# Fitting a minibinder to a TraR/DksA regulator

The target is a TraR/DksA family transcriptional regulator from Saccharospirillum, possibly one domain of it. Its site is helical, mixing oily and charged side chains.

Target sequence: MTLSDDFLAHQGDELTALKERLTEELAYFREAAAPVTLDQAQVGRLSRIDAIGQQEMHKAAAVQTEQRLRRVLVAMRKLESGDYGDCDQCDEAIEPRRLEAQPEVSLCLRCQGASEGH

Starting 91-residue binder: GVDLDEFRERFEADGEDGKKPEFSAPQLEEDEDGNLLVTRFMLMKFEGRDTFNLYVLRLLFDKDDNILDSSSESYEVDSVDEALEIIESYQ

Predicted starting complex, target first:
């Protein structure tokens, strides 16, 4: 079964918009993740934990944003090559509604659930 | 656990203009070796979007406050209510 040209064009537009959004978000999180200074040795433990935790949160958000952006770029290349919409693990078609919700996904719901463990 | 009503109020009080993250109070659990597991949530909405990003971070600190381990998750949701439901599921 072949996805329609209209659907693929729509997904290309969505991936382009998502790429632009994630690029801006990544820049924000990288700037917000300024290093925690070692001069905090004199503050109380909860204050240190709080400062470290907030900086680590921005670092984690940057990592996750970058990982999502990489998936977007892969999906855009798959659109160009004609491979978009097939599950990377089982080769079955990914449900169109899943692709509509997350255009960068590479696994169907079944394979995604298996990779997350139960 | 996170006080969901208080968290919503703080998030909504900061306005609608985007990139204003709101952090939950840290949720602390200590193990028998003095290691401290810290769980935090961060909710934000970037300007020009109709969705919200929820981030979850779990950090394990040793007794000297070195990070032993970390894990994180992110969610894109359509409403603050949906974000709060996800936070509740961690508790």

The binder lays its strands and loops across target Tyr28, Phe29, Ile49 and Met57, with Arg21, Glu25 and Arg45 nearby. All structures and outcomes here are computed, and none is measured. Each variant carries several binder swaps and is compared with the parent sequence, the best design so far.

## Variant 1

Problem: Do tryptophan in place of Phe23, alanine in place of Arg49 and phenylalanine in place of Asp65 help or harm binding?

Solution: They harm predicted binding. Trp23 keeps the old contacts, but salt bridges vanish from position 49 to target Glu25 and from 65 to target Arg45 and Arg48. Phe65's packing apparently cannot compensate.

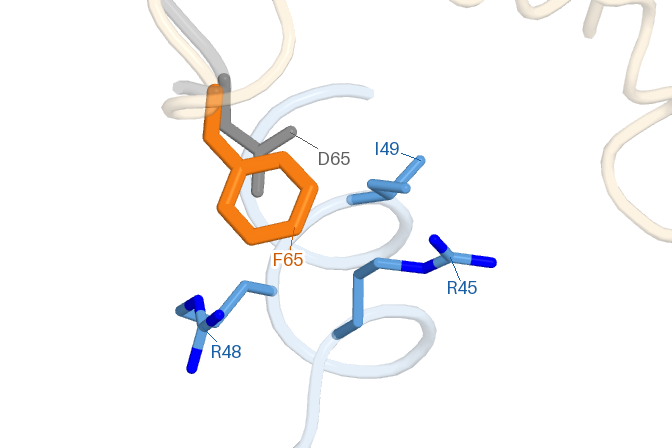
Phenylalanine in place of Asp65 near target Arg45, Arg48 and Ile49 (old side chain gray, new orange, target blue). These views use one predicted model apiece and draw its polar contacts as dashes; the text goes by what most predictions agree on, which may be fewer bonds.

## Variant 2

Problem: Which way does binding move with phenylalanine in place of both Leu57 and Ile67, and aspartate in place of Glu76?

Solution: Downward, in the prediction. Positions 67 and 76 keep their partners. Phe57 trades target Glu56 for Ala61, while binder Met42 loses target Met57 and His58, suggesting disturbed packing.

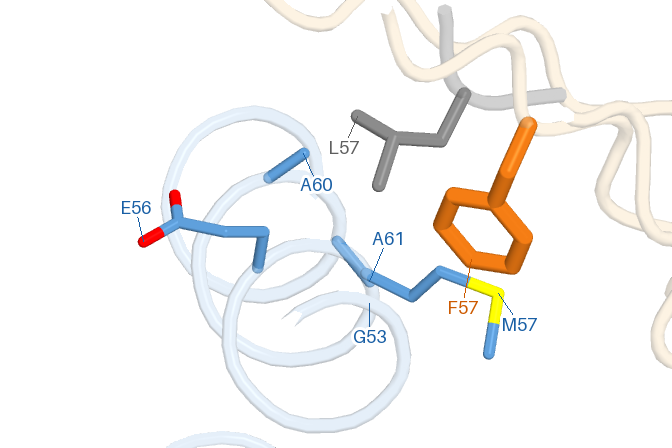
Phenylalanine in place of Leu57 near target Glu56, Met57 and Ala61.

## Variant 3

Problem: Are methionine in place of Phe46 and proline in place of Glu76 bad news?

Solution: Yes, predicted binding falls sharply. Met46 abandons the ring's seat on target Glu25, Tyr28 and Phe29, and uncharged Pro76 loses salt bridges to target Arg21 and Arg68.

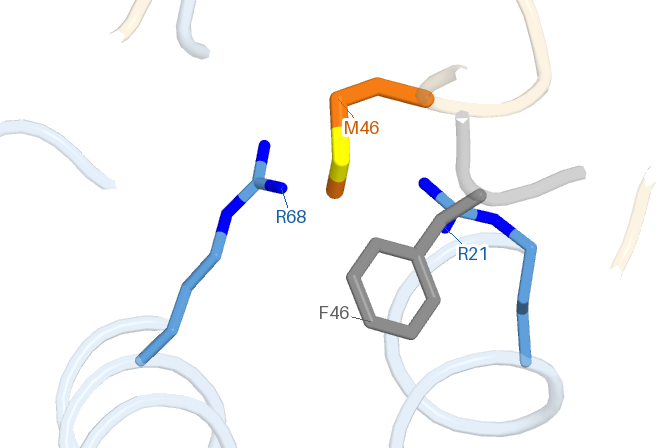
Methionine in place of Phe46 near target Arg21 and Arg68, with the old binder overlaid on the new pose.

## Variant 4

Problem: Do glutamate in place of Pro21, histidine in place of Met42 and alanine in place of Tyr55 help or harm?

Solution: They harm modelled binding. Glu21 gains hydrogen bonds to target Tyr28 and His58, but polar His42 and small Ala55 both lose target Phe29, probably the greater cost.

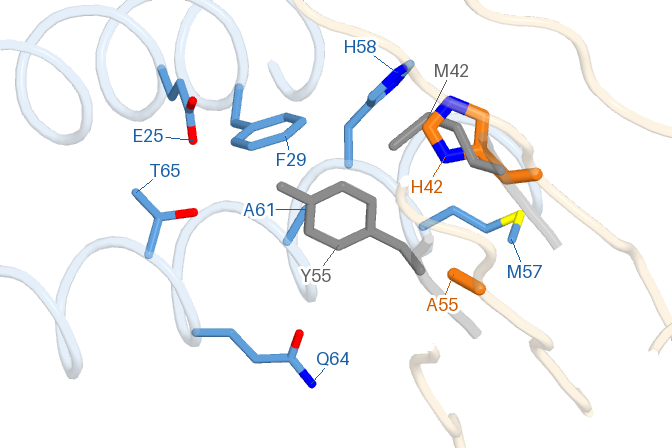
Histidine in place of Met42 and alanine in place of Tyr55 near target Phe29 and Met57.

## Variant 5

Problem: Where does binding go with tryptophan in place of Met42 and glutamate in place of Arg49?

Solution: Steeply downward, as computed. Trp42 keeps its contacts and adds target Ala61. Glu49 pairs with target Arg21 but faces like-charged Glu25, arginine's former partner. Repulsion or crowding could be responsible.

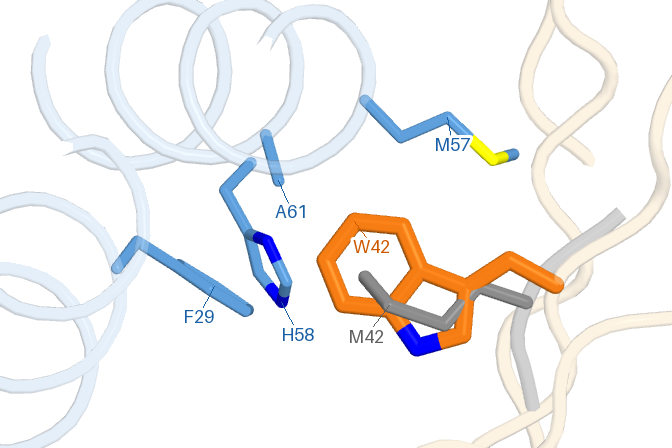
Tryptophan in place of Met42 near target Phe29, Met57, His58 and Ala61.

## Variant 6

Problem: Are serine in place of Pro21, threonine in place of Phe23 and tryptophan in place of Thr51 bad news?

Solution: Yes, predicted binding weakens. Trp51 reaches target Leu18, but Ser21 holds nothing, and little Thr23 gives up packing against target Gln54, Met57 and His58.

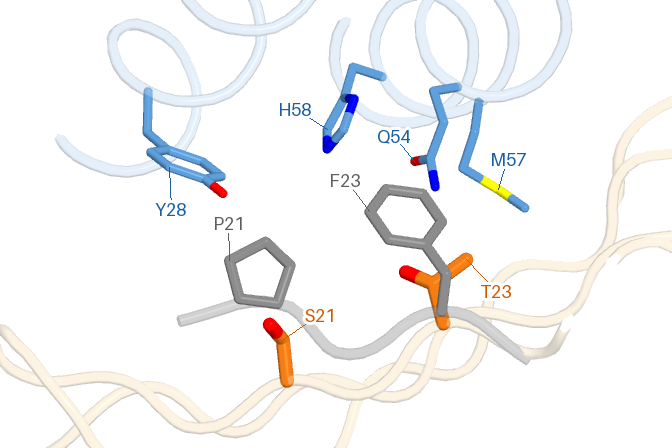
Threonine in place of Phe23 and serine in place of Pro21 near target Tyr28 and His58.

## Variant 7

Problem: Do isoleucine in place of Lys20 and methionine in place of Arg40 help or harm?

Solution: They help predicted binding. Position 20 still lacks a steady partner. Met40 surrenders a salt bridge to target Asp50 and settles against target Gly53, whose exposed helix surface may suit an oily chain. This variant becomes the parent sequence.

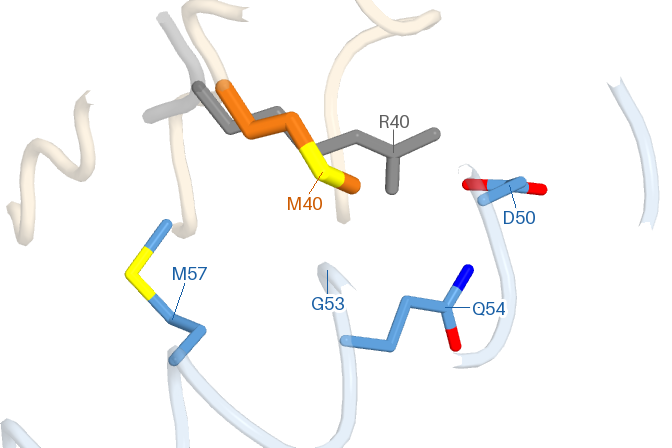
Methionine in place of Arg40 near target Asp50 and Gly53.

## Variant 8

Problem: Which way does binding move with leucine in place of Ser24, lysine in place of Tyr55 and glutamate in place of Ser89?

Solution: Downward, in the model. Leu24 and Glu89 make no steady contact. Lys55 loses target Phe29 and hydrogen-bonds to target Gln64, which loses its side-chain bond with binder Ser74.

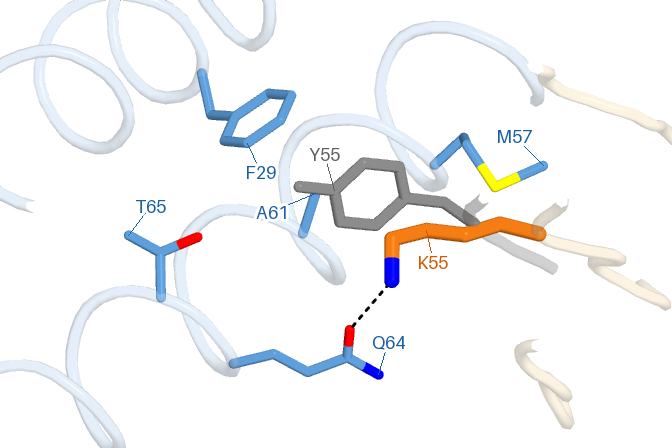
Lysine in place of Tyr55 near target Phe29 and Gln64.

## Variant 9

Problem: Are leucine in place of Ser24, lysine in place of Tyr55 and serine in place of Glu73 bad news?

Solution: Yes, expected binding drops. Leu24 and Ser73 hold nothing. Lys55 retains target Phe29 this time, yet again takes target Gln64 from binder Ser74. A flexible chain may be a poor substitute for the ring.

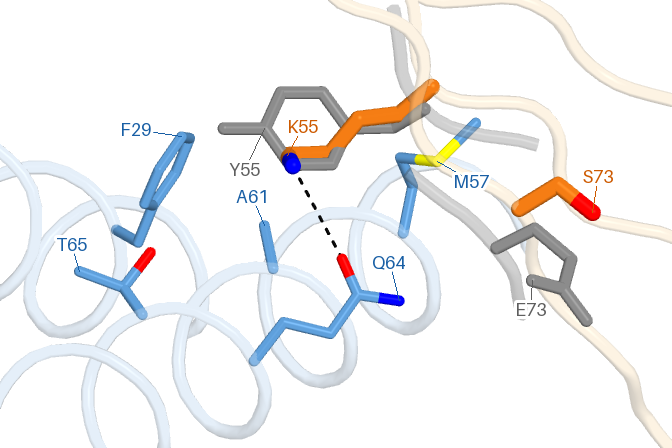
Lysine in place of Tyr55 and serine in place of Glu73 near target Gln64.

## Variant 10

Problem: Do tyrosine in place of Met44, leucine in place of Arg49 and phenylalanine in place of Leu57 help or harm?

Solution: They greatly harm predicted binding. Tyr44 loses target Tyr28, Leu49 cannot salt-bridge to target Glu25, and Phe57 trades target Gly53 for Ala60. Binder Tyr55 also loses packing, perhaps crowded by the new rings.

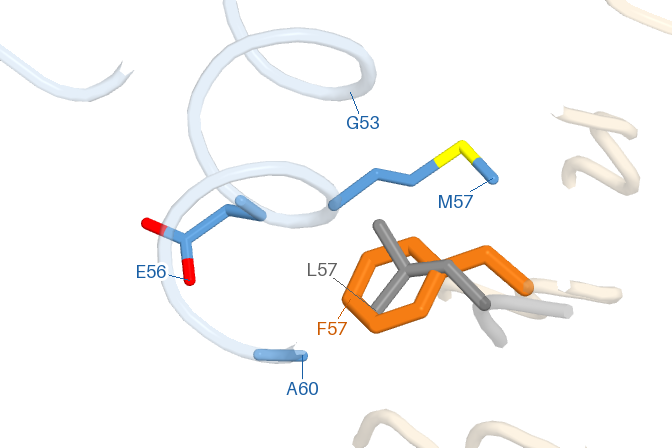
Phenylalanine in place of Leu57 near target Gly53 and Ala60.

## Variant 11

Problem: Where does binding go with valine in place of Met44 and lysine in place of Tyr55?

Solution: Downward, as modelled. Valine seems too short to reach target Tyr28 and Phe29, while Lys55 bonds to target Gln64 but leaves Phe29 and Met57.

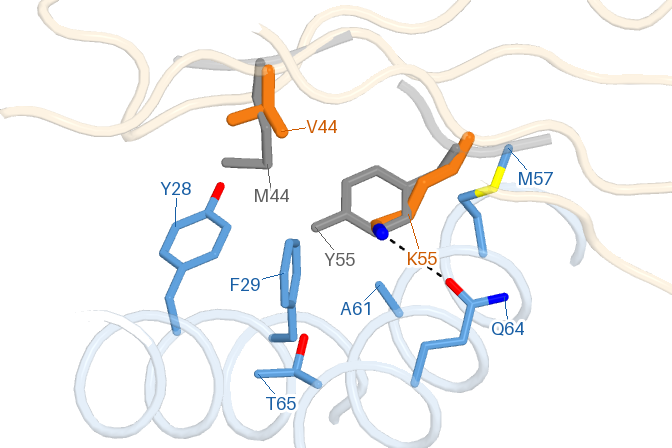
Lysine in place of Tyr55 and valine in place of Met44 near target Tyr28 and Phe29.

## Variant 12

Problem: Are leucine in place of Ser24, serine in place of Pro26 and aspartate in place of Asn53 bad news?

Solution: No, good news: predicted binding improves. Leu24 now packs against target Gln54 as binder Phe23 withdraws. Binder Ile20 meets target Tyr28, and binder Glu22 hydrogen-bonds to target Tyr28 and His58. This rearrangement seems to outweigh Ser26's weaker contact with target Asp50 and Asp53's like charge near target Glu25. This variant becomes the parent sequence.

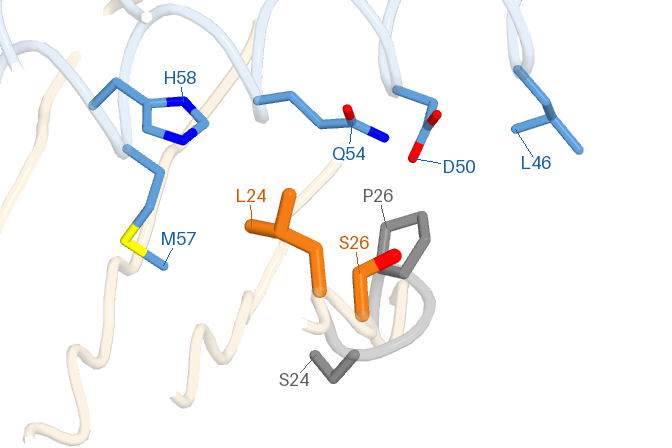
Leucine in place of Ser24 and serine in place of Pro26 near target Asp50 and Gln54.

## Variant 13

Problem: Do tyrosine in place of Leu36, isoleucine in place of Tyr55 and tryptophan in place of Ile67 help or harm?

Solution: They badly harm computed binding. The larger Tyr36 and Trp67 gain no partners, Ile55 loses target Phe29 and Gln64, and the binder shifts position.

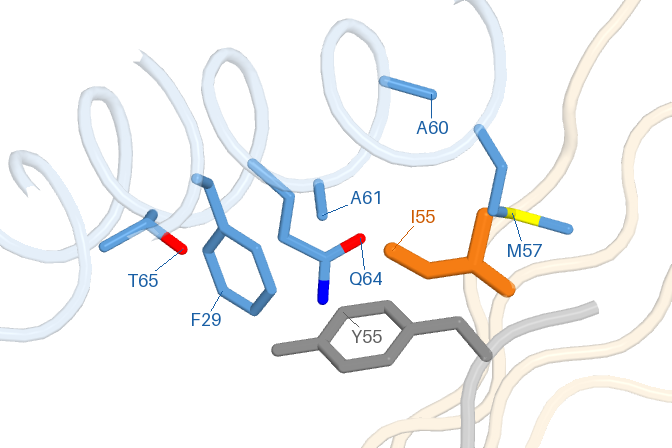
Isoleucine in place of Tyr55 near target Phe29 and Gln64.

## Variant 14

Problem: Which way does binding move with aspartate in place of Glu30, tyrosine in place of Asp62 and glycine in place of Asp65?

Solution: Downward, by prediction. All three positions release target Arg45, and Gly65 also loses target Arg48 and Ile49. Asp30 keeps its charge but apparently lacks the reach.

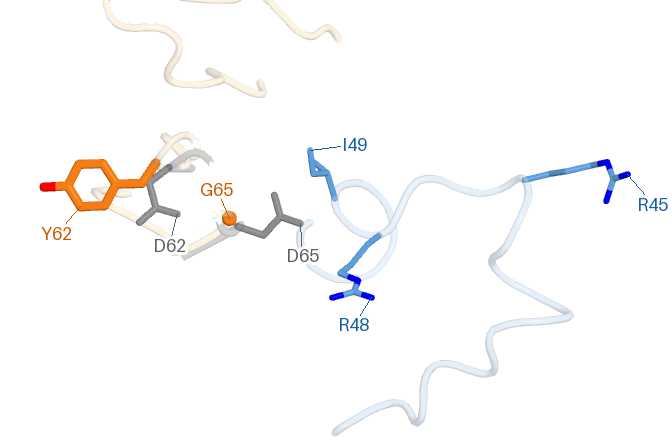
Glycine in place of Asp65 and tyrosine in place of Asp62 near target Arg45 and Arg48.

## Variant 15

Problem: Are tryptophan in place of Gly34, glutamate in place of Arg49 and methionine in place of Phe61 bad news?

Solution: Yes, modelled binding deteriorates. Met61 preserves its packing, but position 34 loses its backbone hydrogen bond to target Arg45. Glu49 again pairs with target Arg21 while confronting Glu25.

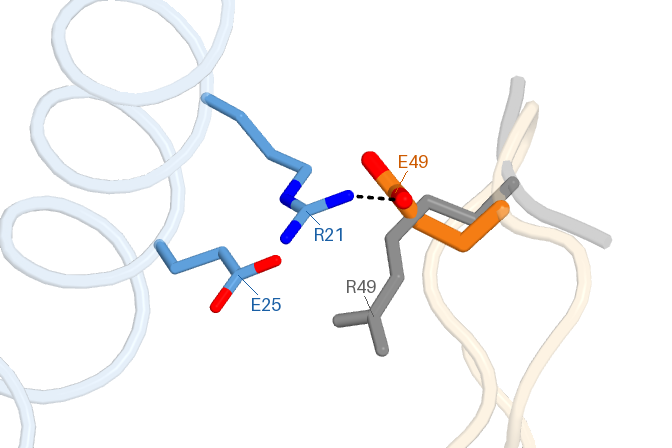
Glutamate in place of Arg49 near target Arg21 and Glu25.

## Variant 16

Problem: Do glutamine in place of both Leu36 and Met40, and methionine in place of Phe61, help or harm?

Solution: They harm predicted binding. Gln40 gains a hydrogen bond to target Gln54's backbone, but Gln36 and Met61 loosen the grip on target Ile49, which likely prefers oily cover.

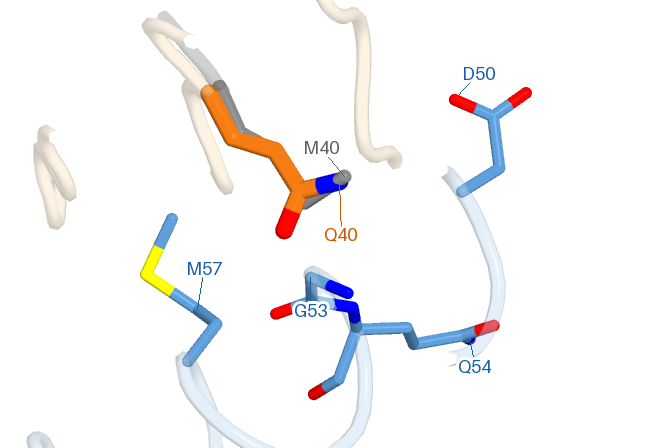
Glutamine in place of Met40 near target Gly53, Gln54 and Met57.

## Variant 17

Problem: Where does binding go with methionine in place of Phe46, histidine in place of Arg49 and threonine in place of Ser74?

Solution: Far downward, as computed. Thr74's hydroxyl preserves the bond to target Gln64, but Met46 loses target Tyr28 and Phe29, and His49 loses target Arg21 and Glu25.

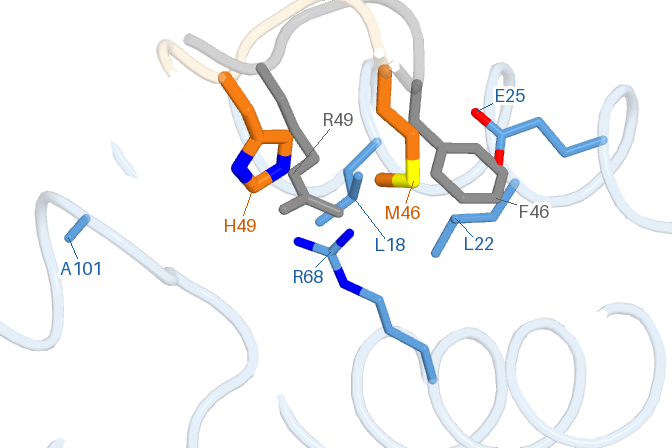
Methionine in place of Phe46 and histidine in place of Arg49 near target Glu25, with the old binder overlaid on the new pose.

## Variant 18

Problem: Are asparagine in place of Phe46 and tyrosine in place of Leu57 bad news?

Solution: Yes, predicted binding suffers greatly. Small, polar Asn46 leaves target Glu25, Tyr28 and Phe29. Tyr57 trades target Glu56 for Ala60, and the binder changes position.

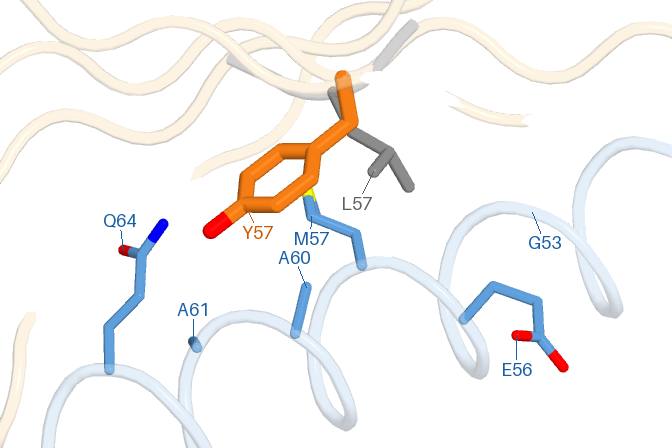
Tyrosine in place of Leu57 near target Glu56, Met57 and Ala60.

## Variant 19

Problem: Does tyrosine in place of both Val56 and Leu59 help or harm?

Solution: It severely harms expected binding. Position 56 still only grazes target Met57, while Tyr59 keeps target Glu56 and adds Gly53. These contacts do not explain the drop.

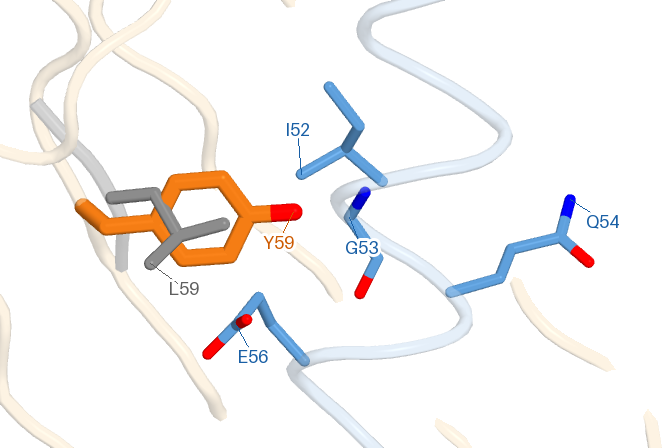
Tyrosine in place of Leu59 near target Gly53 and Glu56.

## What the target wants

The best design is variant 12, carrying Ile20, Leu24, Ser26, Met40 and Asp53. Its interface is confidently modelled, and its predicted binding is far better than the starting binder's.

Final sequence: GVDLDEFRERFEADGEDGKIPEFLASQLEEDEDGNLLVTMFMLMKFEGRDTFDLYVLRLLFDKDDNILDSSSESYEVDSVDEALEIIESYQ

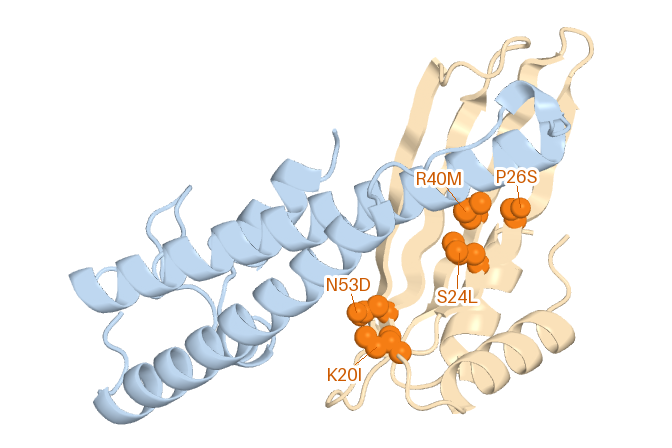
The final complex, with target pale blue, binder pale orange and changed side chains as orange spheres.

Because swaps come in groups, individual credit remains an inference. The predictions favor aromatic rings at binder positions 46 and 55 and methionine at 44, covering target Tyr28 and Phe29; every variant replacing Phe46 falls sharply. They favor flexible methionines at 40 and 42 and leucine at 57 around target Met57, with Leu36 and Phe61 over target Ile49.

At the edges, they favor binder Arg49 opposite target Glu25, and binder Glu30 and Asp65 opposite target Arg45. They disfavor breaking those charge pairs, stripping the aromatic patch, or putting bulky rings at binder positions 42, 57, 59 and 67.